The target is the ribonuclease P protein component.

Target sequence: MISQQYRFHGHASVRYVLNKGKQARSKELSLKCAGNQRRRTSRMAVVVSKKVLKHAVDRNRTRRRIYEQLRLRLDKFRQVVDLVVIVYQPIDQLSPGQLGEQLDKLLVKLDVIS

Starting binder sequence: QSLFSDEEEEVLQVLMPILWPLEQLAEKKGVSKKLLSKYKEKLISIGEKGDTKKAKKEYKKIVKDIKENQ

Folding the sequences together gives this model.
């Protein structure tokens, strides 16, 4: 059982990725990523604001598309990471294959996959 | 599972939409890494307390400061 000082819940856990996370960008997406040695499995979040997509159904669809591509790649992650994706342009024009390819390029740039 | 907690998700949803444009603006205006880090730490501290309105208000002040002084 680890002590409370080594187990930062909530704020400390996300502060590191927000402040010190490595970043890679494409036209539509930005990924922020930080290693997390205290966890056994990676965590992922996808942020889509109303400024990008007005309707909740469209935001949810965008999140689902990105989560599916990331989930398919989890077995290739070289380490346990906290990964945050922000969408700042619609991705409707991207096929599943094109979205996956963009994510692969960004994940390689961040040294998350080989 | 290993997903972010509800509290962590709320913080990310509040802060990511403002931190990303802040970083873009700082790069464009040549804001030093040290100053950008101070701006980001201030916003993160506010967002961690759950005060979305204050975080957005402070972000607007920071943007104004950068545009007027950098």
């Amino acid at each position: 059982m680890i002590s409370q000082q080594y187990r930062f819940h909530g704020h400390a856990s996300v502060r590191y990725v927000l402040n010190k996370g490595k970043q890679a960008r494409s036209k539509e997406l930005s990924l922020k990523c930080a290693g997390n040695q205290r966890r056994r499995t990676s965590r992922m979040a996808v942020v889509v604001s109303k400024k990008v997509l007005k309707h909740a159904v469209d935001r949810n669809r965008t999140r689902r598309r990105i989560y599916e591509q990331l989930r398919l790649r989890l077995d290739k992650f070289r380490q346990v990471v906290d990964l945050v994706v922000i969408v700042y342009q619609p991705i409707d024009q991207l096929s599943p294959g094109q979205l996956g390819e963009q994510l692969d390029k960004l994940l390689v740039k961040l040294d998350v996959i080989s | 599972q290993s997903l972010f907690s509800d509290e962590e998700e709320e913080v990310l949803q509040v802060l990511m939409p403002i931190l990303w444009p802040l970083e873009q603006l700082a790069e464009k205006k040549g804001v030093s890494k040290k100053l950008l880090s101070k701006y980001k730490e201030k916003l993160i501290s506010i967002g961690e307390k759950g005060d979305t309105k204050k975080a957005k208000k402070e972000y607007k002040k920071i943007v104004k400061d950068i545009k007027e002084n950098q």

All structures and binding effects here are computed predictions that only experiments could confirm.

The first candidate, F4R/E23D, is predicted to bind more weakly than the starting design, which serves as the reference until a candidate beats it. Phe4, in the binder's opening loop, rests against target Val14, Arg43, Met44, Ala45 and Asp82, whereas arginine finds no lasting partner and the binder shifts. In helix 1, Asp23 keeps the salt bridge to target Lys32, so the lost aromatic packing is the likelier cause.

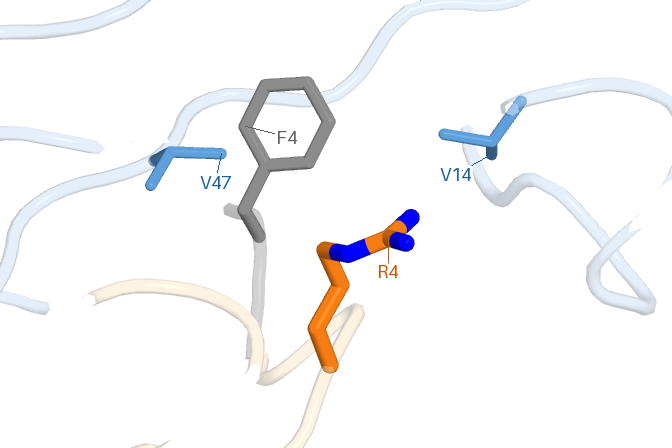
F4R beside target Val14 and Val47, with the old side chain in gray, the new one in orange and target residues in blue. Each close-up shows one of several predicted models, with close polar atoms joined by dashes; the text follows the consensus of the predictions, so the two can differ.

With E8D/L19P, the modelled interface deteriorates sharply. In the reference, binder Glu8 reaches target Gly10, Ser13, Val14 and Arg43, while binder Leu19 lies against target Leu18. The candidate cannot be placed reliably on the target. Aspartate has less reach, and proline may disrupt helix 1.

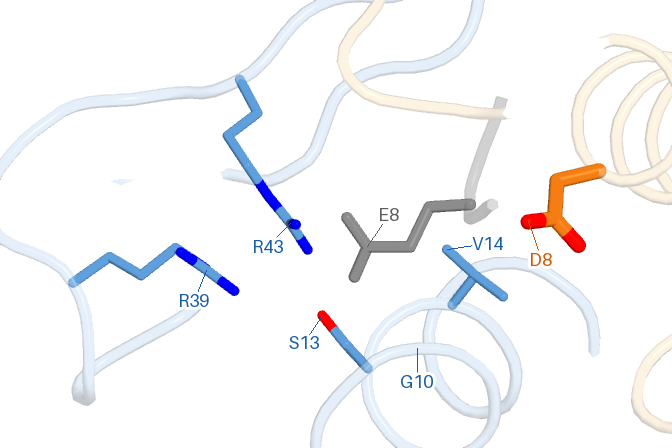
E8D with target Gly10, Ser13, Val14 and Arg43.

E9D/E23N is predicted to bind more weakly, and its position on the target is uncertain. Binder Glu9 only grazes target Met44 and Tyr67, but binder Glu23 pairs with target Lys32. Neutral asparagine cannot form that salt bridge, which may account for part of the loss.

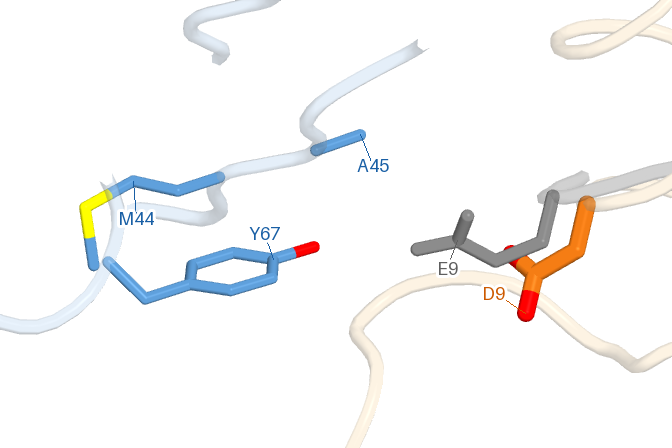
E9D near target Met44, Ala45 and Tyr67.

E41Y/E48M, in helix 2, leaves predicted binding about the same and is not kept. Tyr41 trades a hydrogen bond to target Asn19 for packing, and Met48 stays against target His11 and Arg15 but gives up glutamate's polar bonds to them. The binder shifts and gains possibly offsetting contacts, including a salt bridge from its Asp6 to target Lys50.

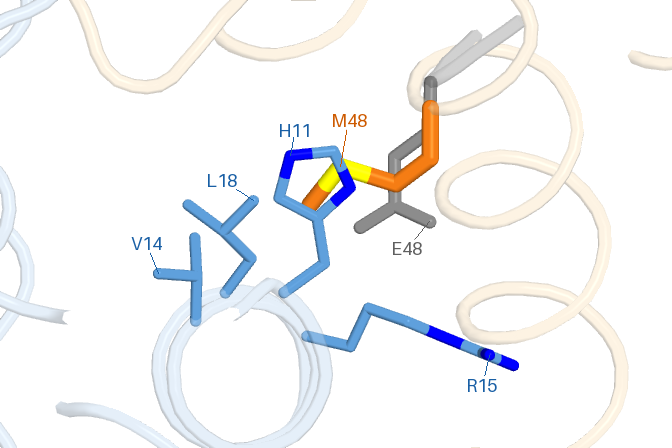
E48M with target His11, Val14, Arg15 and Leu18.

The modelled interface deteriorates with E23M/Q24P. Methionine loses the salt bridge to target Lys32 and offers no steady replacement. Binder position 24 has no lasting target contact before or after, though proline there could disturb helix 1.

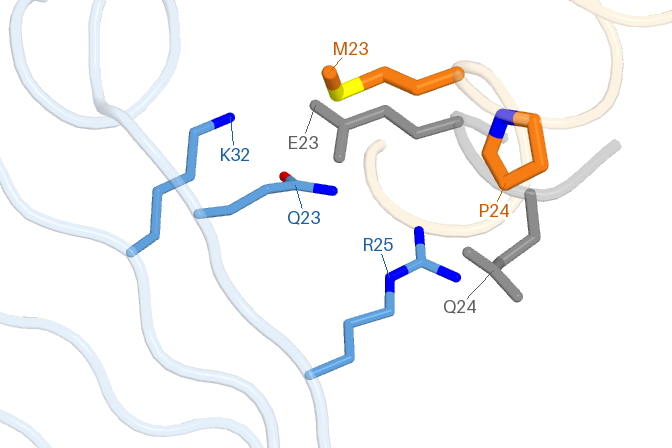
E23M/Q24P near target Gln23, Arg25 and Lys32.

For Q1N/E8Q, predicted binding is essentially unchanged, and the reference stays. Asn1 only brushes the target, and Gln8 loses the hydrogen bond to target Ser13 and the salt bridge to Arg43. The shifted binder instead pairs its Asp6 and Glu10 with target Lys50 and Lys51, suggesting that other contacts can make up for those of Glu8.

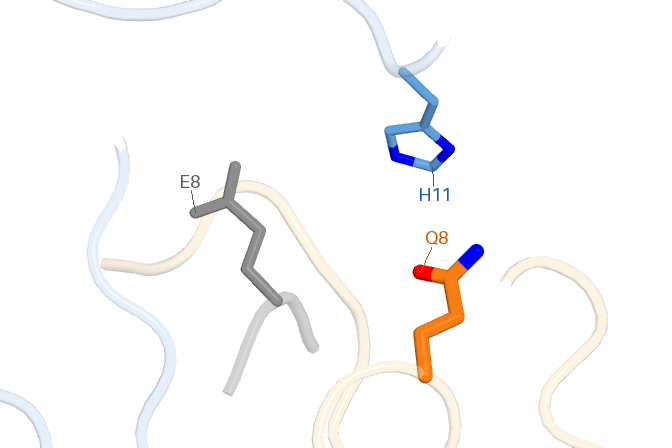
E8Q beside target His11.

F4Y/L15Q is predicted to bind much more weakly, with no dependable bound arrangement. Tyrosine adds a hydroxyl to a ring that sits among target Val14, Met44 and Ala45. Binder Leu15 hardly reaches target Leu18, but could help hold the binder's helices together. Either increase in polarity might be responsible.

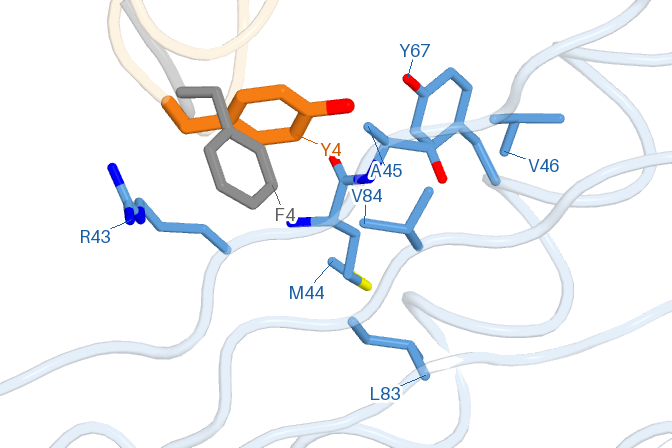
F4Y with target Arg43, Met44, Ala45 and Tyr67.

Under E8H/K40L, the modelled interface deteriorates severely and the binder's placement becomes unclear. Histidine removes the negative charge facing target Arg43. Leucine removes a positive charge near target Lys32, but cannot supply the hydrogen bond from binder Lys40 to the backbone of target Asn19. That bond may matter more than the repulsion.

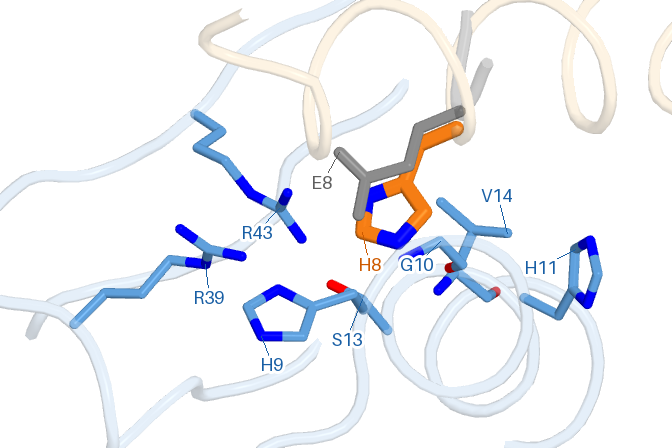
E8H among target Gly10, His11, Ser13, Val14 and Arg43.

Predicted binding weakens with V11F/K40Q. Phe11 reaches target His11, where valine only skimmed target Val14, but Gln40 no longer bonds to the backbone of target Asn19. The binder moves and its Ile44 leaves target Leu18, consistent with a looser hold by helix 2.

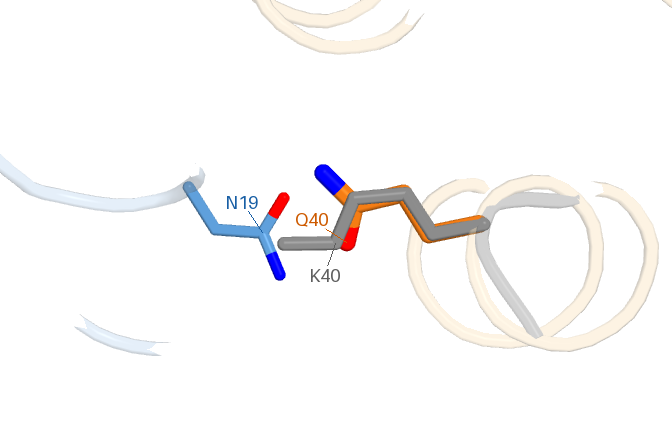
K40Q beside target Asn19.

E8Y/I44Y is also predicted to bind more weakly. Binder Ile44 nestles among target Arg15, Leu18 and Asn19, where tyrosine may be too bulky, and Tyr8 cannot keep the salt bridge to target Arg43. The modelled complex is too uncertain to show where either ring goes.

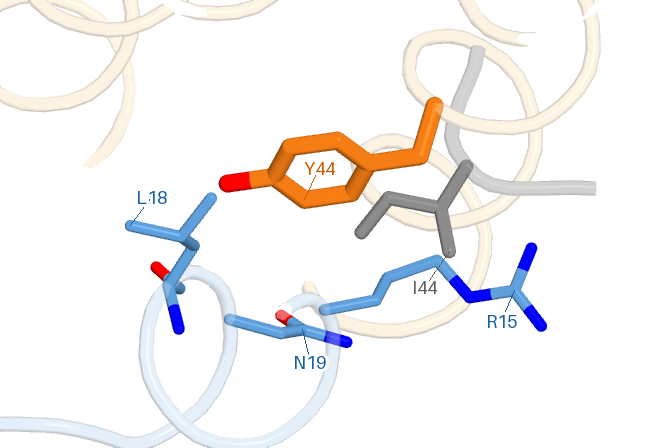
I44Y with target Arg15, Leu18 and Asn19.

L19E/E41S makes the modelled interface deteriorate greatly, leaving no trustworthy placement. Glutamate puts a charge where binder Leu19 meets target Leu18, probably a poor match for that nonpolar surface. Serine may also be too short to retain the hydrogen bond from binder Glu41 to target Asn19.

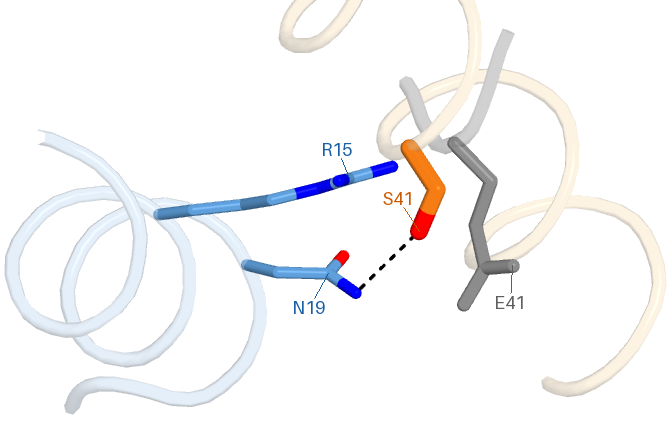
E41S near target Arg15 and Asn19.

The candidate L12W/M16W is predicted to bind far more weakly. In the reference, these two helix 1 residues together cover target Val14, Leu18, Lys32, Val47, Val84 and Ile86. No convincing complex emerges with two tryptophans, which plausibly overfill this largely hydrophobic patch.

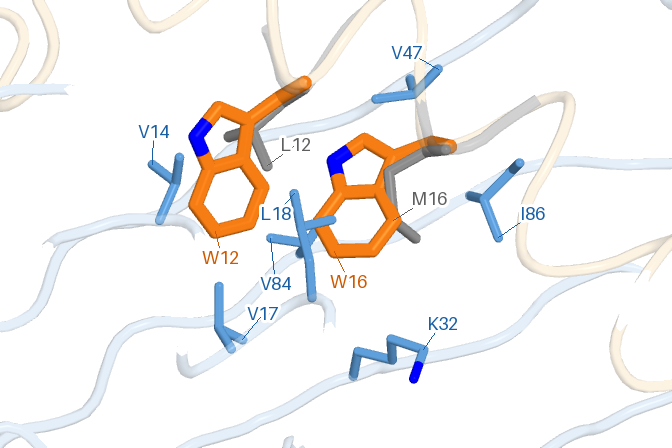
L12W/M16W with target Val14, Leu18, Val47, Val84 and Ile86.

With L3W/E48Q, the modelled interface deteriorates. Trp3 lies against target Arg7 and His9 in a shifted complex, whereas leucine made only glancing contacts. Gln48 reduces the salt bridge with target Arg15 to a hydrogen bond and loses the backbone hydrogen bond to target His11, which may outweigh the added packing.

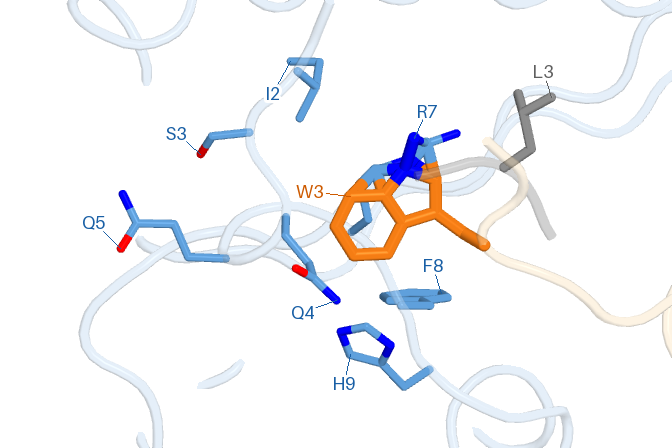
L3W near target Arg7, Phe8 and His9.

P17R/E41D is predicted to bind much more tightly and becomes the reference. Binder Pro17 contacted target Val47, while Arg17 lies against target Tyr88. Asp41 keeps the hydrogen bond to target Asn19 and adds a salt bridge to Arg15. The binder resettles, bringing its Ser2, Leu3 and Phe4 onto target Arg63, Ala45 and Val47 respectively, while its Leu12 leaves target Leu18. Removing a helical proline and adding a charge pair could both help, but their contributions cannot be separated.

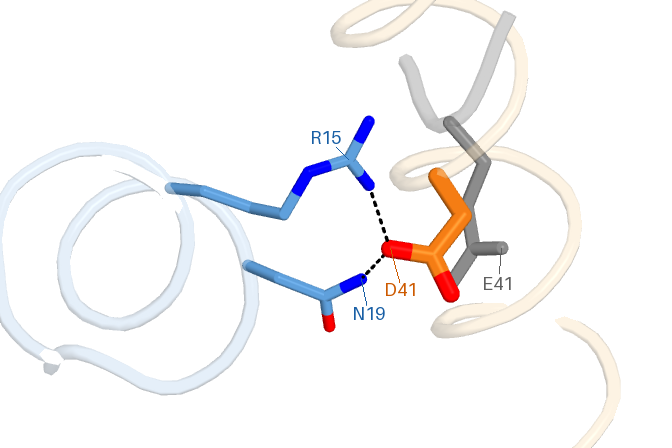
E41D with target Arg15 and Asn19.

Against this new reference, the modelled interface deteriorates sharply with E9R/L15F, which cannot be positioned with confidence. In the reference, binder Glu9 now touches target Val47, bonds to the backbone of Val48 and pairs with Arg63. Arginine would probably be repelled there, although the larger Phe15 may also contribute.

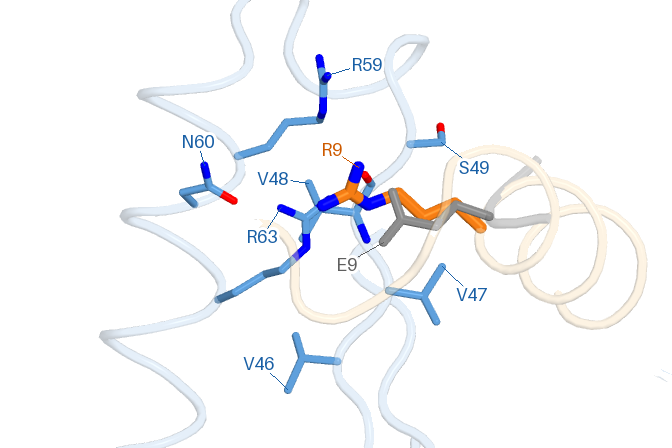
E9R among target Val47, Val48, Arg59 and Arg63.

E8Q/M16Q is predicted to bind much more weakly. Gln8 exchanges contact with target Gln5 for a hydrogen bond to His11. Gln16 keeps target Lys32 and Ile86 and reaches Tyr88, but loses methionine's packing against Leu18, Gln23 and Ser30. Binder Leu19 and Ser45 also lose their holds on target Leu18 and Arg15. Since E8Q was tolerated earlier, albeit in another background, the polar residue at position 16 is the stronger suspect.

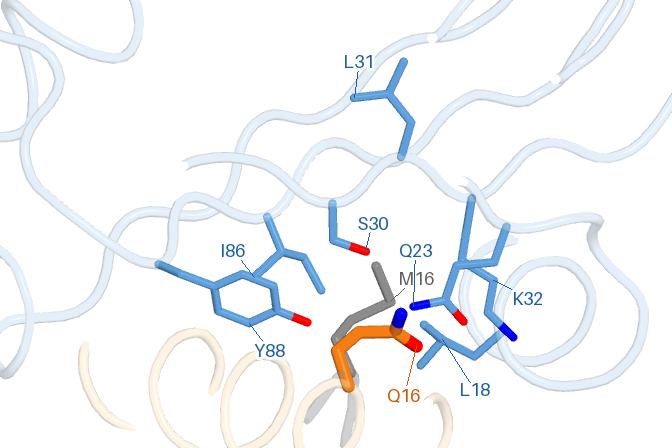
M16Q with target Leu18, Gln23, Lys32, Ile86 and Tyr88.

R17H/G50D makes little difference to predicted binding and is not carried forward. His17 replaces packing against target Tyr88 with a backbone hydrogen bond to it, and binder loop position 50 makes no steady contact either way. Arginine itself therefore seems unnecessary at position 17.

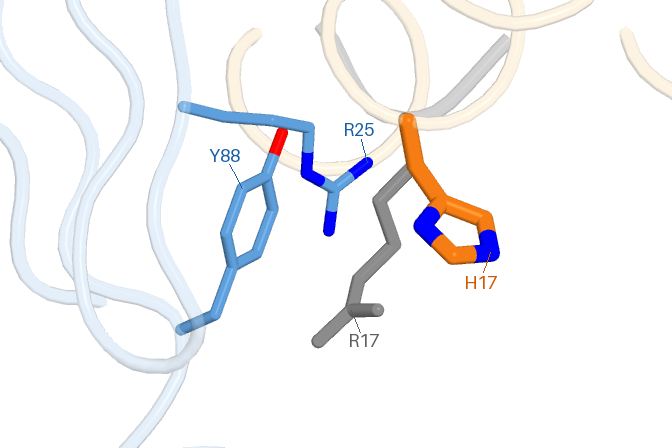
R17H near target Arg25 and Tyr88.

With Q13S/K33E, the modelled interface improves, and both mutations enter the reference. Binder Gln13 bonded to target Ser49 and lay against Ile86, while serine only skims them. Position 33, in helix 2, has no lasting target contact before or after. The backbone of binder Met16 gains a hydrogen bond to target Gln23, perhaps because serine lets helix 1 settle, but the contacts do not clearly explain the gain.

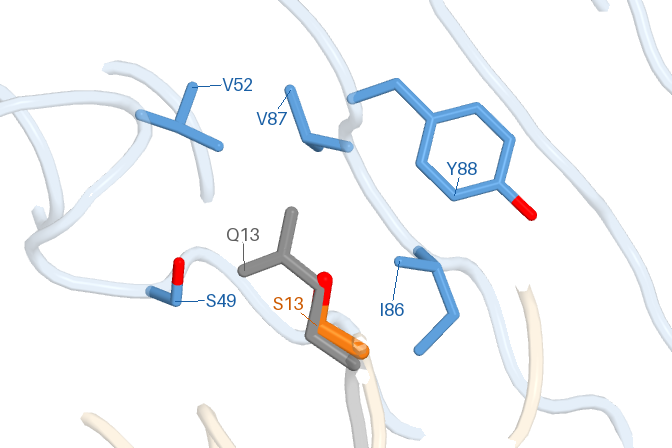
Q13S with target Ser49, Ile86 and Tyr88.

S2M/L15F is predicted to bind far more weakly. Binder residue 2 leaves target Arg63 for Arg43, Met44 and Ala45, while Phe15, like leucine, scarcely meets target Leu18. The hydrogen bonds from binder Glu9 to target Val48 and from binder Met16 to target Gln23 disappear. The redirected loop may be responsible, though both candidates containing L15F fare very poorly.

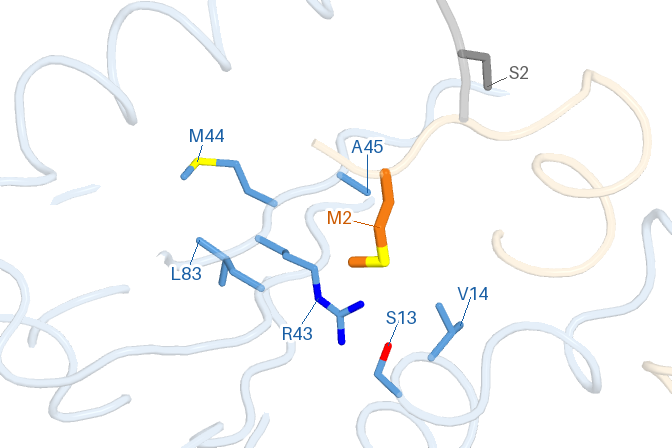
S2M beside target Arg43, Met44 and Ala45.

The best design overall carries Q13S/P17R/K33E/E41D. It has a confidently modelled interface and is predicted to bind much more tightly than the start.

Final binder sequence: QSLFSDEEEEVLSVLMRILWPLEQLAEKKGVSEKLLSKYKDKLISIGEKGDTKKAKKEYKKIVKDIKENQ

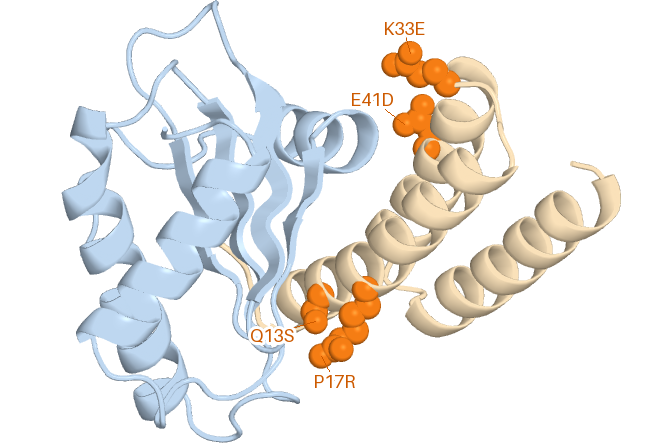
The whole final complex, with the target in pale blue, the binder in pale orange and the side chains changed by Q13S/P17R/K33E/E41D as orange spheres.

For this target, the predictions favor a hydrophobic center bordered by acidic side chains. Binder Leu3, Phe4, Leu12, Met16, Leu19 and Ile44 cover a surface that includes target Phe8, Val14, Leu18, Ala45, Val47 and Ile86. Around it, binder Asp6, Glu9, Glu10 and Glu23 pair with target Lys50, Arg63, Lys51 and Lys32 respectively. On helix 2, Asp41 and Glu48 share target Arg15, and Lys40 bonds to the backbone of target Asn19. Arginine or histidine suits binder position 17 beside target Tyr88, and a small Ser13 is favored in combination with Glu33.

Because the mutations come in pairs, the warnings about single positions are inferences. The predictions disfavor proline in helix 1, polar or charged replacements at binder positions 4, 16 and 19, and large aromatics at 12, 15, 16 and 44. They also argue against reversing the charge of Glu9, neutralizing Glu23 or replacing Lys40 with a side chain that loses its hydrogen bond.